Design review of a minibinder against a sugar-phosphate isomerase

An aspartate on a loop just ahead of a beta strand is the landmark of this site, which belongs to an RpiB/LacA/LacB family sugar-phosphate isomerase from the Terrabacteria group. The sequence used may be a single domain of that protein, and the binder was a 77-residue minibinder. All structures and binding outcomes here were estimated by computation, and none was measured.

Target sequence: MASDAVGGAMLDATLALLPDSIVYERAAPPSENYAWVAREVCHLVKESEGVRGFLVCGTGIGMAITANRISGVRAAVCHDIYSVERSILSNDCQVLCMGARVIAPESAARLLQHWMTLTFQGDGPSAWKVGQIDA

Starting design: MTPAERRRLYRLVIRMNRAVRRHARRNGPSGSRAAGRVIIEVGRDSSARELLQALRILRRLQRTDPALRDVLARAAR

In the starting model, the binder's first helix gathered around that aspartate, target D20. A binder loop ran into a strand that paired with the target's backbone on both sides, and the second helix covered target V23 and E25. Each design added a binder mutation to the current lead, which at first was the starting design.

As for R21K, the binder was predicted to bind about as well as before. This first-helix arginine had formed a salt bridge with target D20 and hydrogen bonds to the backbone of target L15, A16 and L18. Lysine kept the salt bridge and the L18 bond, which suggests that a long, positive side chain met most of the need. The lead was unchanged.

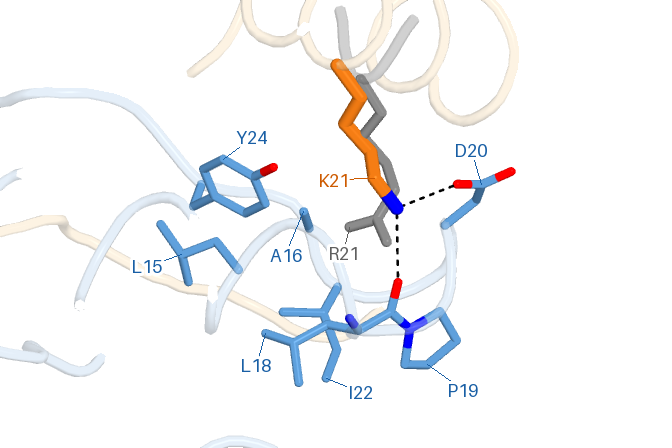
R21K near target L15, A16, L18 and D20, with the old side chain in gray, the new one in orange and the target's residues in blue. Throughout, dashed lines are the polar contacts of just the one model drawn; a bond that most other predictions lack is treated as absent in the text.

What V42H did to predicted binding was to reduce it sharply, and it was dropped. Just past the binder's strand, valine had rested against target S21 and shared a backbone hydrogen bond with it. With histidine the complex could not be modelled reliably, so a poor fit of the larger, polar ring is only a guess.

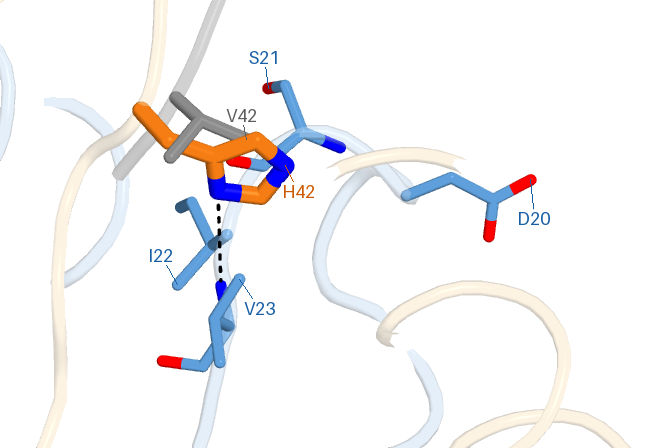
V42H beside target D20, S21, I22 and V23.

Variant V42Q had a far lower predicted affinity than the current lead and was also discarded. Flexible glutamine, like histidine, left the binder's placement uncertain. Either could in principle make valine's backbone bond to target S21, so the side chain probably mattered, perhaps because compact, branched valine favors an extended backbone.

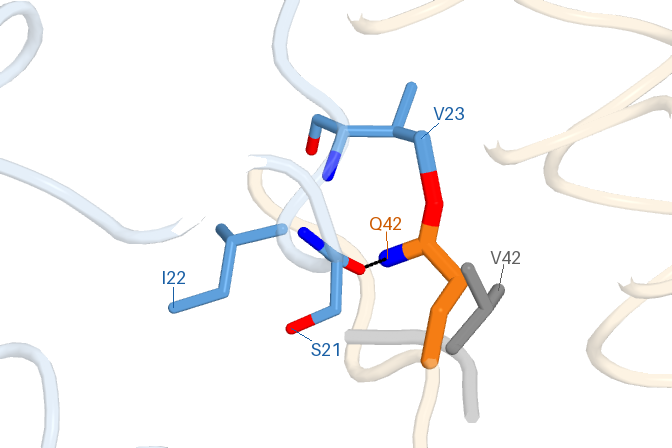
V42Q beside target S21, I22 and V23.

G28Q is worth a look because it hardly moved predicted binding. This binder loop glycine had only grazed target D12, and glutamine found no lasting partner. Small gains and losses elsewhere appeared to cancel, as might be expected at the rim of an interface, and glycine stayed.

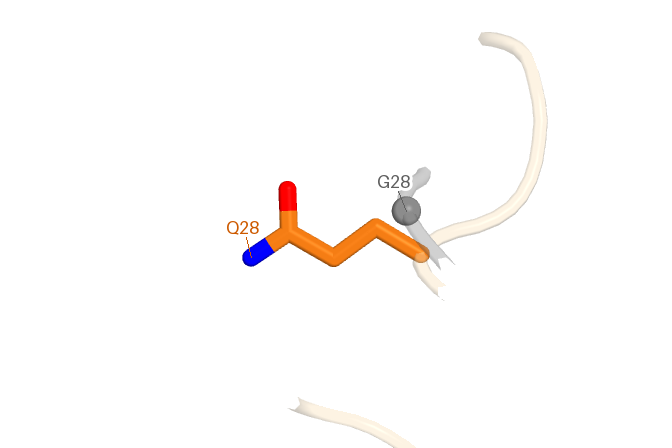
G28Q, with no target residue near enough to be drawn.

Compared with the current lead, R33K came out equivalent in predicted binding and was not kept. The loop arginine had made a salt bridge with target E32. Lysine lost it but lay against target D4 and E32 and retained the backbone bond to target G7, so that particular charge pair seemed dispensable.

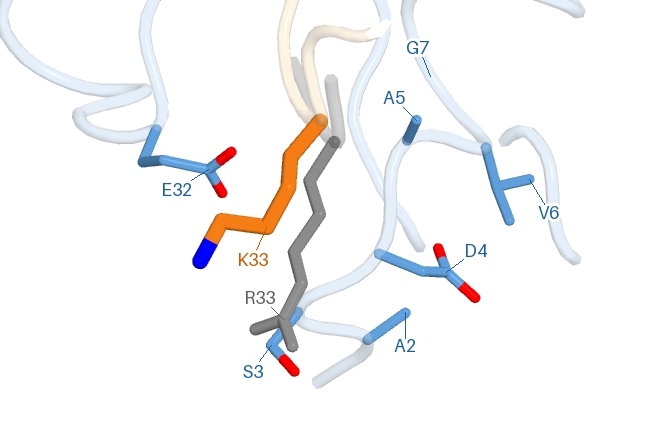
R33K near target D4, G7 and E32.

With N17L, the binder ended up binding far worse in the prediction, and asparagine was retained. From the first helix, its side chain had hydrogen-bonded to the backbone of target D20 and I22 while touching target V23. Leucine is similar in size but cannot make those bonds, a plausible reason why no dependable binding arrangement emerged.

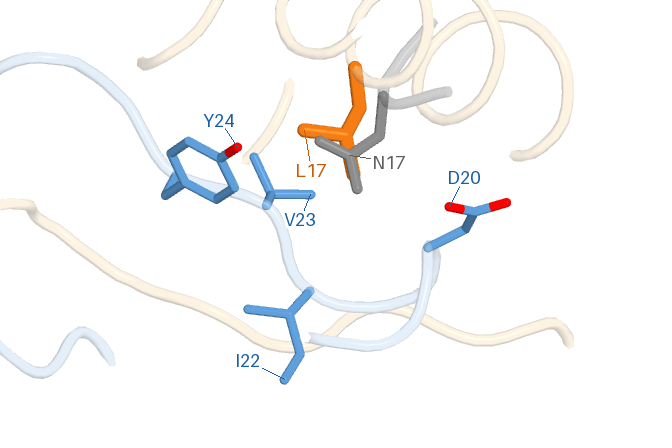
N17L beside target D20, I22, V23 and Y24.

The I40Q variant did essentially nothing to predicted binding and was not adopted. In the binder's strand, isoleucine had a backbone bond to target V23 and side-chain contact with target G50 and V51. Glutamine gave up G50 but kept the rest, so the position did not appear to demand a strictly hydrophobic residue.

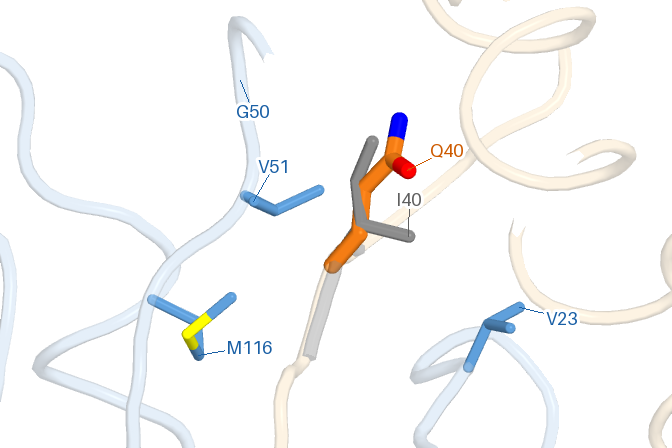
I40Q among target V23, G50, V51 and M116.

For variant I57R, predicted affinity was lower than that of the current lead, which stood. This second-helix isoleucine had covered target V23 and E25. Arginine might have paired with the glutamate, but the model gave no trustworthy placement for the binder. Nonpolar cover over the target's strand may have been worth more than another charge.

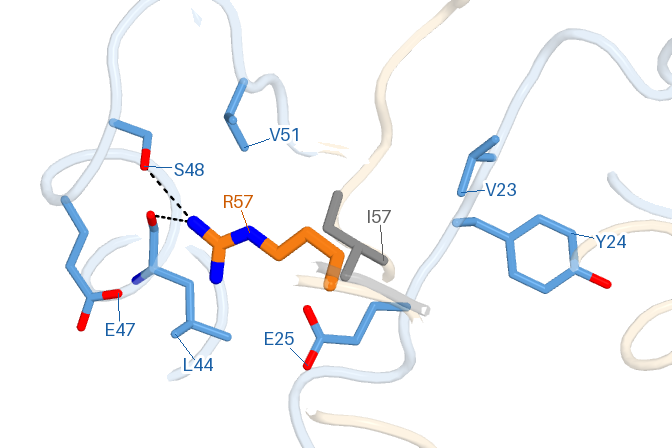
I57R near target V23, E25, L44 and E47.

A35P deserves a look because it improved predicted binding. Sitting just before the binder's strand, alanine had touched target L11 and made a backbone bond with target V56. Proline kept that bond and traded L11 for target V37 and M63. Its small nonpolar ring probably suited that hydrophobic surface and may also have stiffened the loop. This design became the current lead.

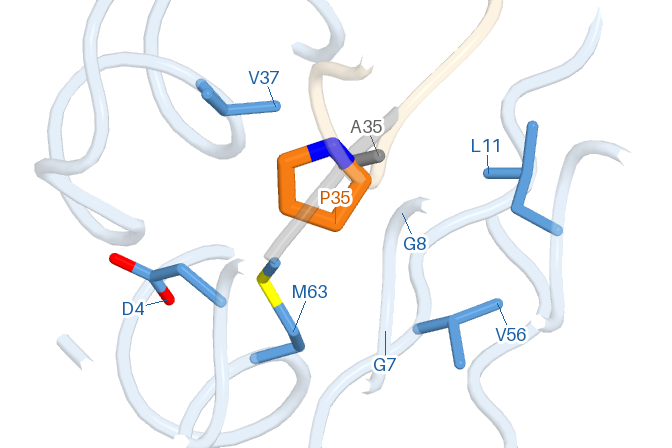
A35P among target L11, V37, V56 and M63.

Set against the new lead, I40V was predicted to bind worse and was rejected. Valine held the backbone bond to target V23 and the contact with target V51 but no longer reached target G50. Glutamine had lost G50 without penalty on the earlier lead, so that loss does not explain the result. Side-chain length may have counted for more than polarity.

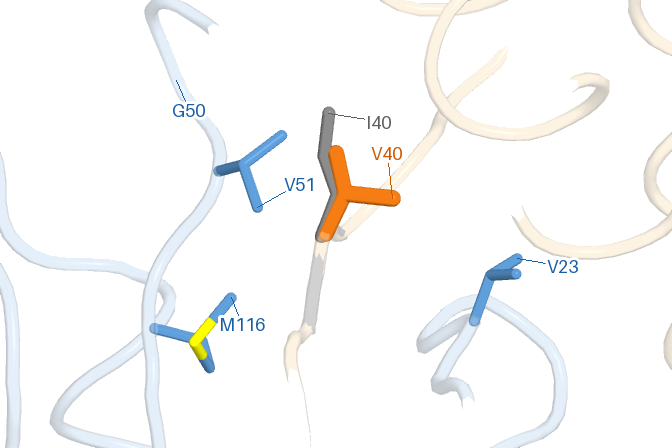
I40V among target V23, G50, V51 and M116.

As for R60W, the binder ended up with weaker predicted binding, so arginine remained. From the second helix it had formed a salt bridge with target E25. Tryptophan spread across target E25, R26 and A27, and binder D65 gained a salt bridge to target R26, but these apparently did not make up for losing the charge pair at E25.

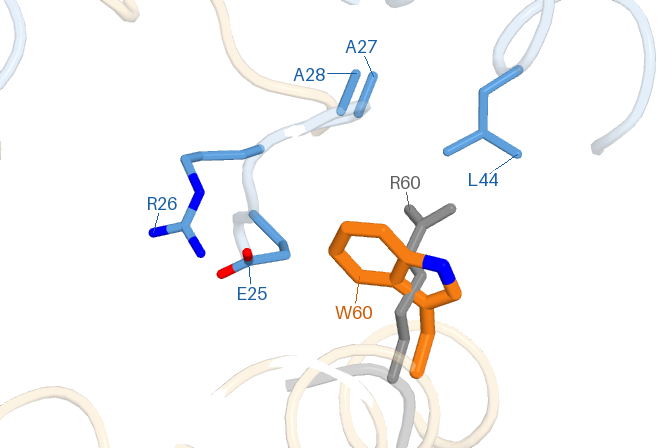
R60W beside target E25, R26 and A27.

The effect of P35F on predicted binding was a large reduction, and proline stayed. Phenylalanine preserved the backbone bond to target V56 and the contact with target M63, but left target V37 for target G7 and Y34. Neighboring binder A34 also lost touch with target R26. The aromatic ring may have displaced the loop, which also lacked proline's constraint.

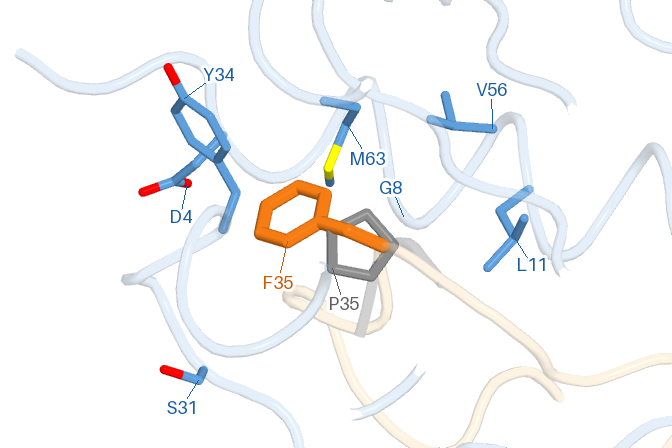
P35F near target L11, Y34, V56 and M63.

Variant N17A showed lower predicted affinity than the current lead and was set aside. Alanine only brushed target D20 and V23, without asparagine's hydrogen bonds to the target backbone, and binder R21 and E41 lost hydrogen bonds too. Since both a small and a larger nonpolar replacement fared worse, the amide itself was probably what this position needed.

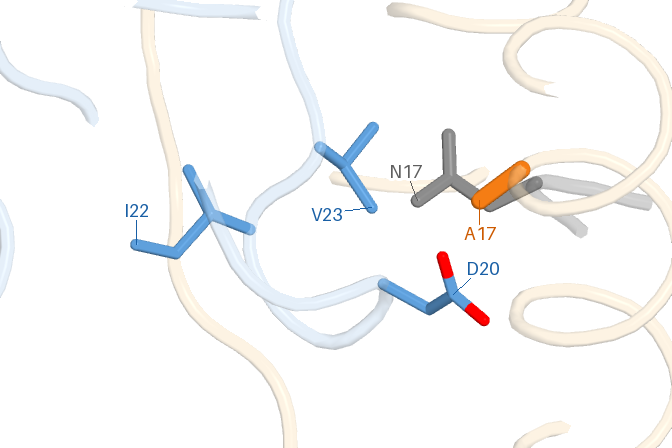
N17A beside target D20, I22 and V23.

A34L merits a look because it strengthened predicted binding. In the lead, this binder loop alanine had touched target R26 and V37. Leucine kept V37 and reached target P29 and E32 in place of R26, while binder S32 gained a hydrogen bond to target E32. The longer nonpolar side chain likely filled space that alanine had left open. The current lead now carried A34L/A35P.

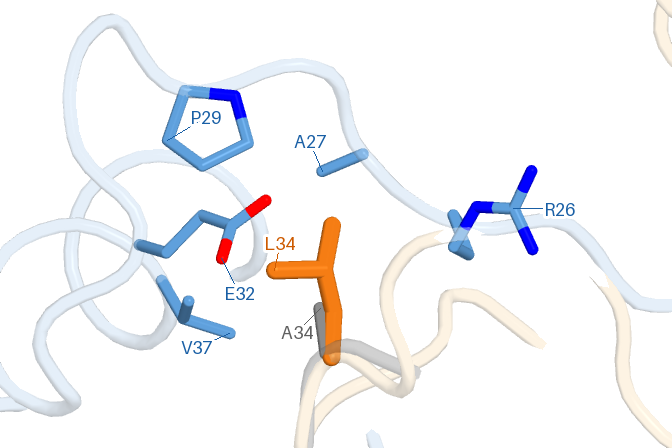
A34L among target R26, P29, E32 and V37.

Relative to that lead, R37A was predicted to bind far better. The arginine, in the binder's strand, had made a salt bridge with target D12 and lain against target L11, L15, Y24, E25 and R26. Alanine kept only the R26 contact and the backbone bond to target F54. The preceding binder loop found new holds, with S32 meeting target A27 and A28 and R33 making a backbone bond to target R26. A bulky positive group beside leucines and another arginine had probably cost more than its salt bridge repaid. A34L/A35P/R37A became the current lead.

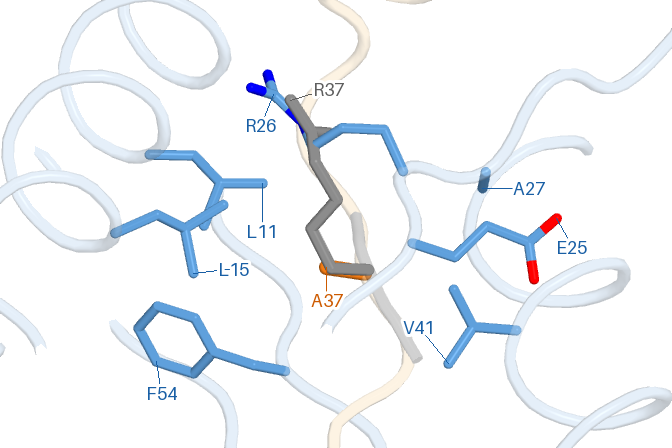
R37A among target L11, L15, R26 and F54.

With S32G, the binder came out weaker in predicted binding, and serine was kept. Its hydroxyl had bonded to the backbone of target A27, and the residue had touched target A28. Glycine offered only a backbone bond to target R26. Losing the hydroxyl and making the loop more flexible could both have contributed.

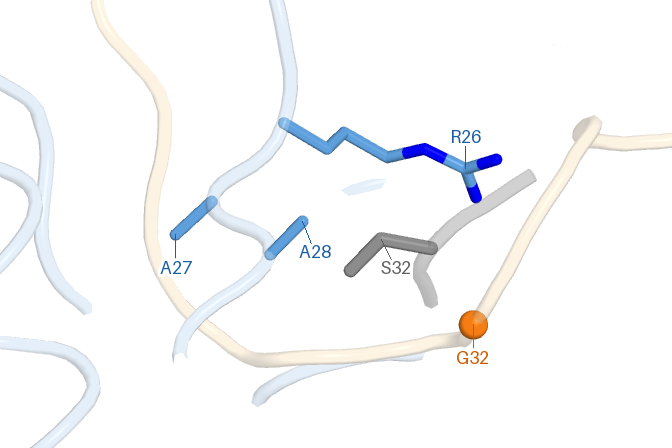
S32G beside target R26, A27 and A28.

What I39K did to predicted binding was to cut it steeply, so the lead held. This strand isoleucine had nestled against target F54, L112 and M116. Lysine kept the backbone bond to target R52 and still touched L112 and M116, but swapped F54 for target I22 and Y24. Burying a charge in so hydrophobic a patch was the likely cost, and the binder's loop also lost contacts with target D12, A27 and A28.

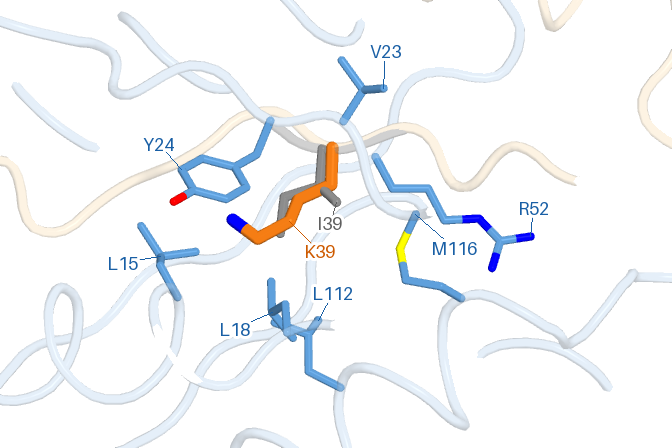
I39K among target Y24, R52, L112 and M116.

Against the current lead, P35W was worse in predicted binding and was not taken forward. Tryptophan retained proline's contacts with target G7, V37 and M63 and its backbone bond to target V56, and added target E32 and Y34. However, binder S32 let go of target A27 and A28, and binder R33 switched its salt bridge from target D12 to E32. As with phenylalanine, an aromatic ring seemed to fit only by disturbing the loop.

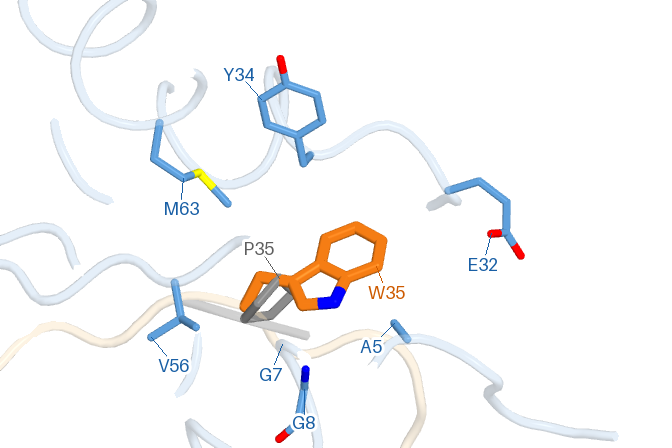
P35W near target G7, E32, Y34, V56 and M63.

The best design overall was A34L/A35P/R37A. It was predicted to bind far better than the starting design, and its interface was modelled with confidence.

Final design: MTPAERRRLYRLVIRMNRAVRRHARRNGPSGSRLPGAVIIEVGRDSSARELLQALRILRRLQRTDPALRDVLARAAR

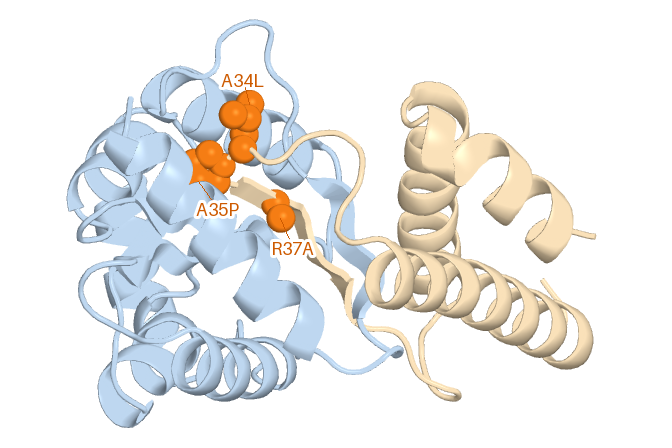
The whole final complex, with the target in pale blue, the binder in pale orange and the side chains that differ from the start as orange spheres.

For this target, the predictions favor a binder strand whose backbone pairs with target V23, E25 and A27 on one side and target R52 and F54 on the other. Along it they favor a small residue at binder position 37, hydrophobic isoleucine at 39 facing target F54, L112 and M116, isoleucine or glutamine at 40, and valine just beyond at 42. In the loop leading in, they favor serine at 32 to bond with the target backbone, leucine at 34, and proline at 35 against target V37 and M63.

On the binder's helices, the predictions favor asparagine at 17 for the backbone of target D20 and I22, arginine or lysine at 21 for the D20 side chain, nonpolar isoleucine at 57 over target V23, and arginine at 60 opposite target E25. Binder positions 28 and 33 looked more forgiving. The choices to avoid, on this computed evidence, are nonpolar residues at 17, glycine at 32, aromatics at 35, positive side chains at 37, 39 or 57, shortening to valine at 40, histidine or glutamine at 42, and tryptophan at 60.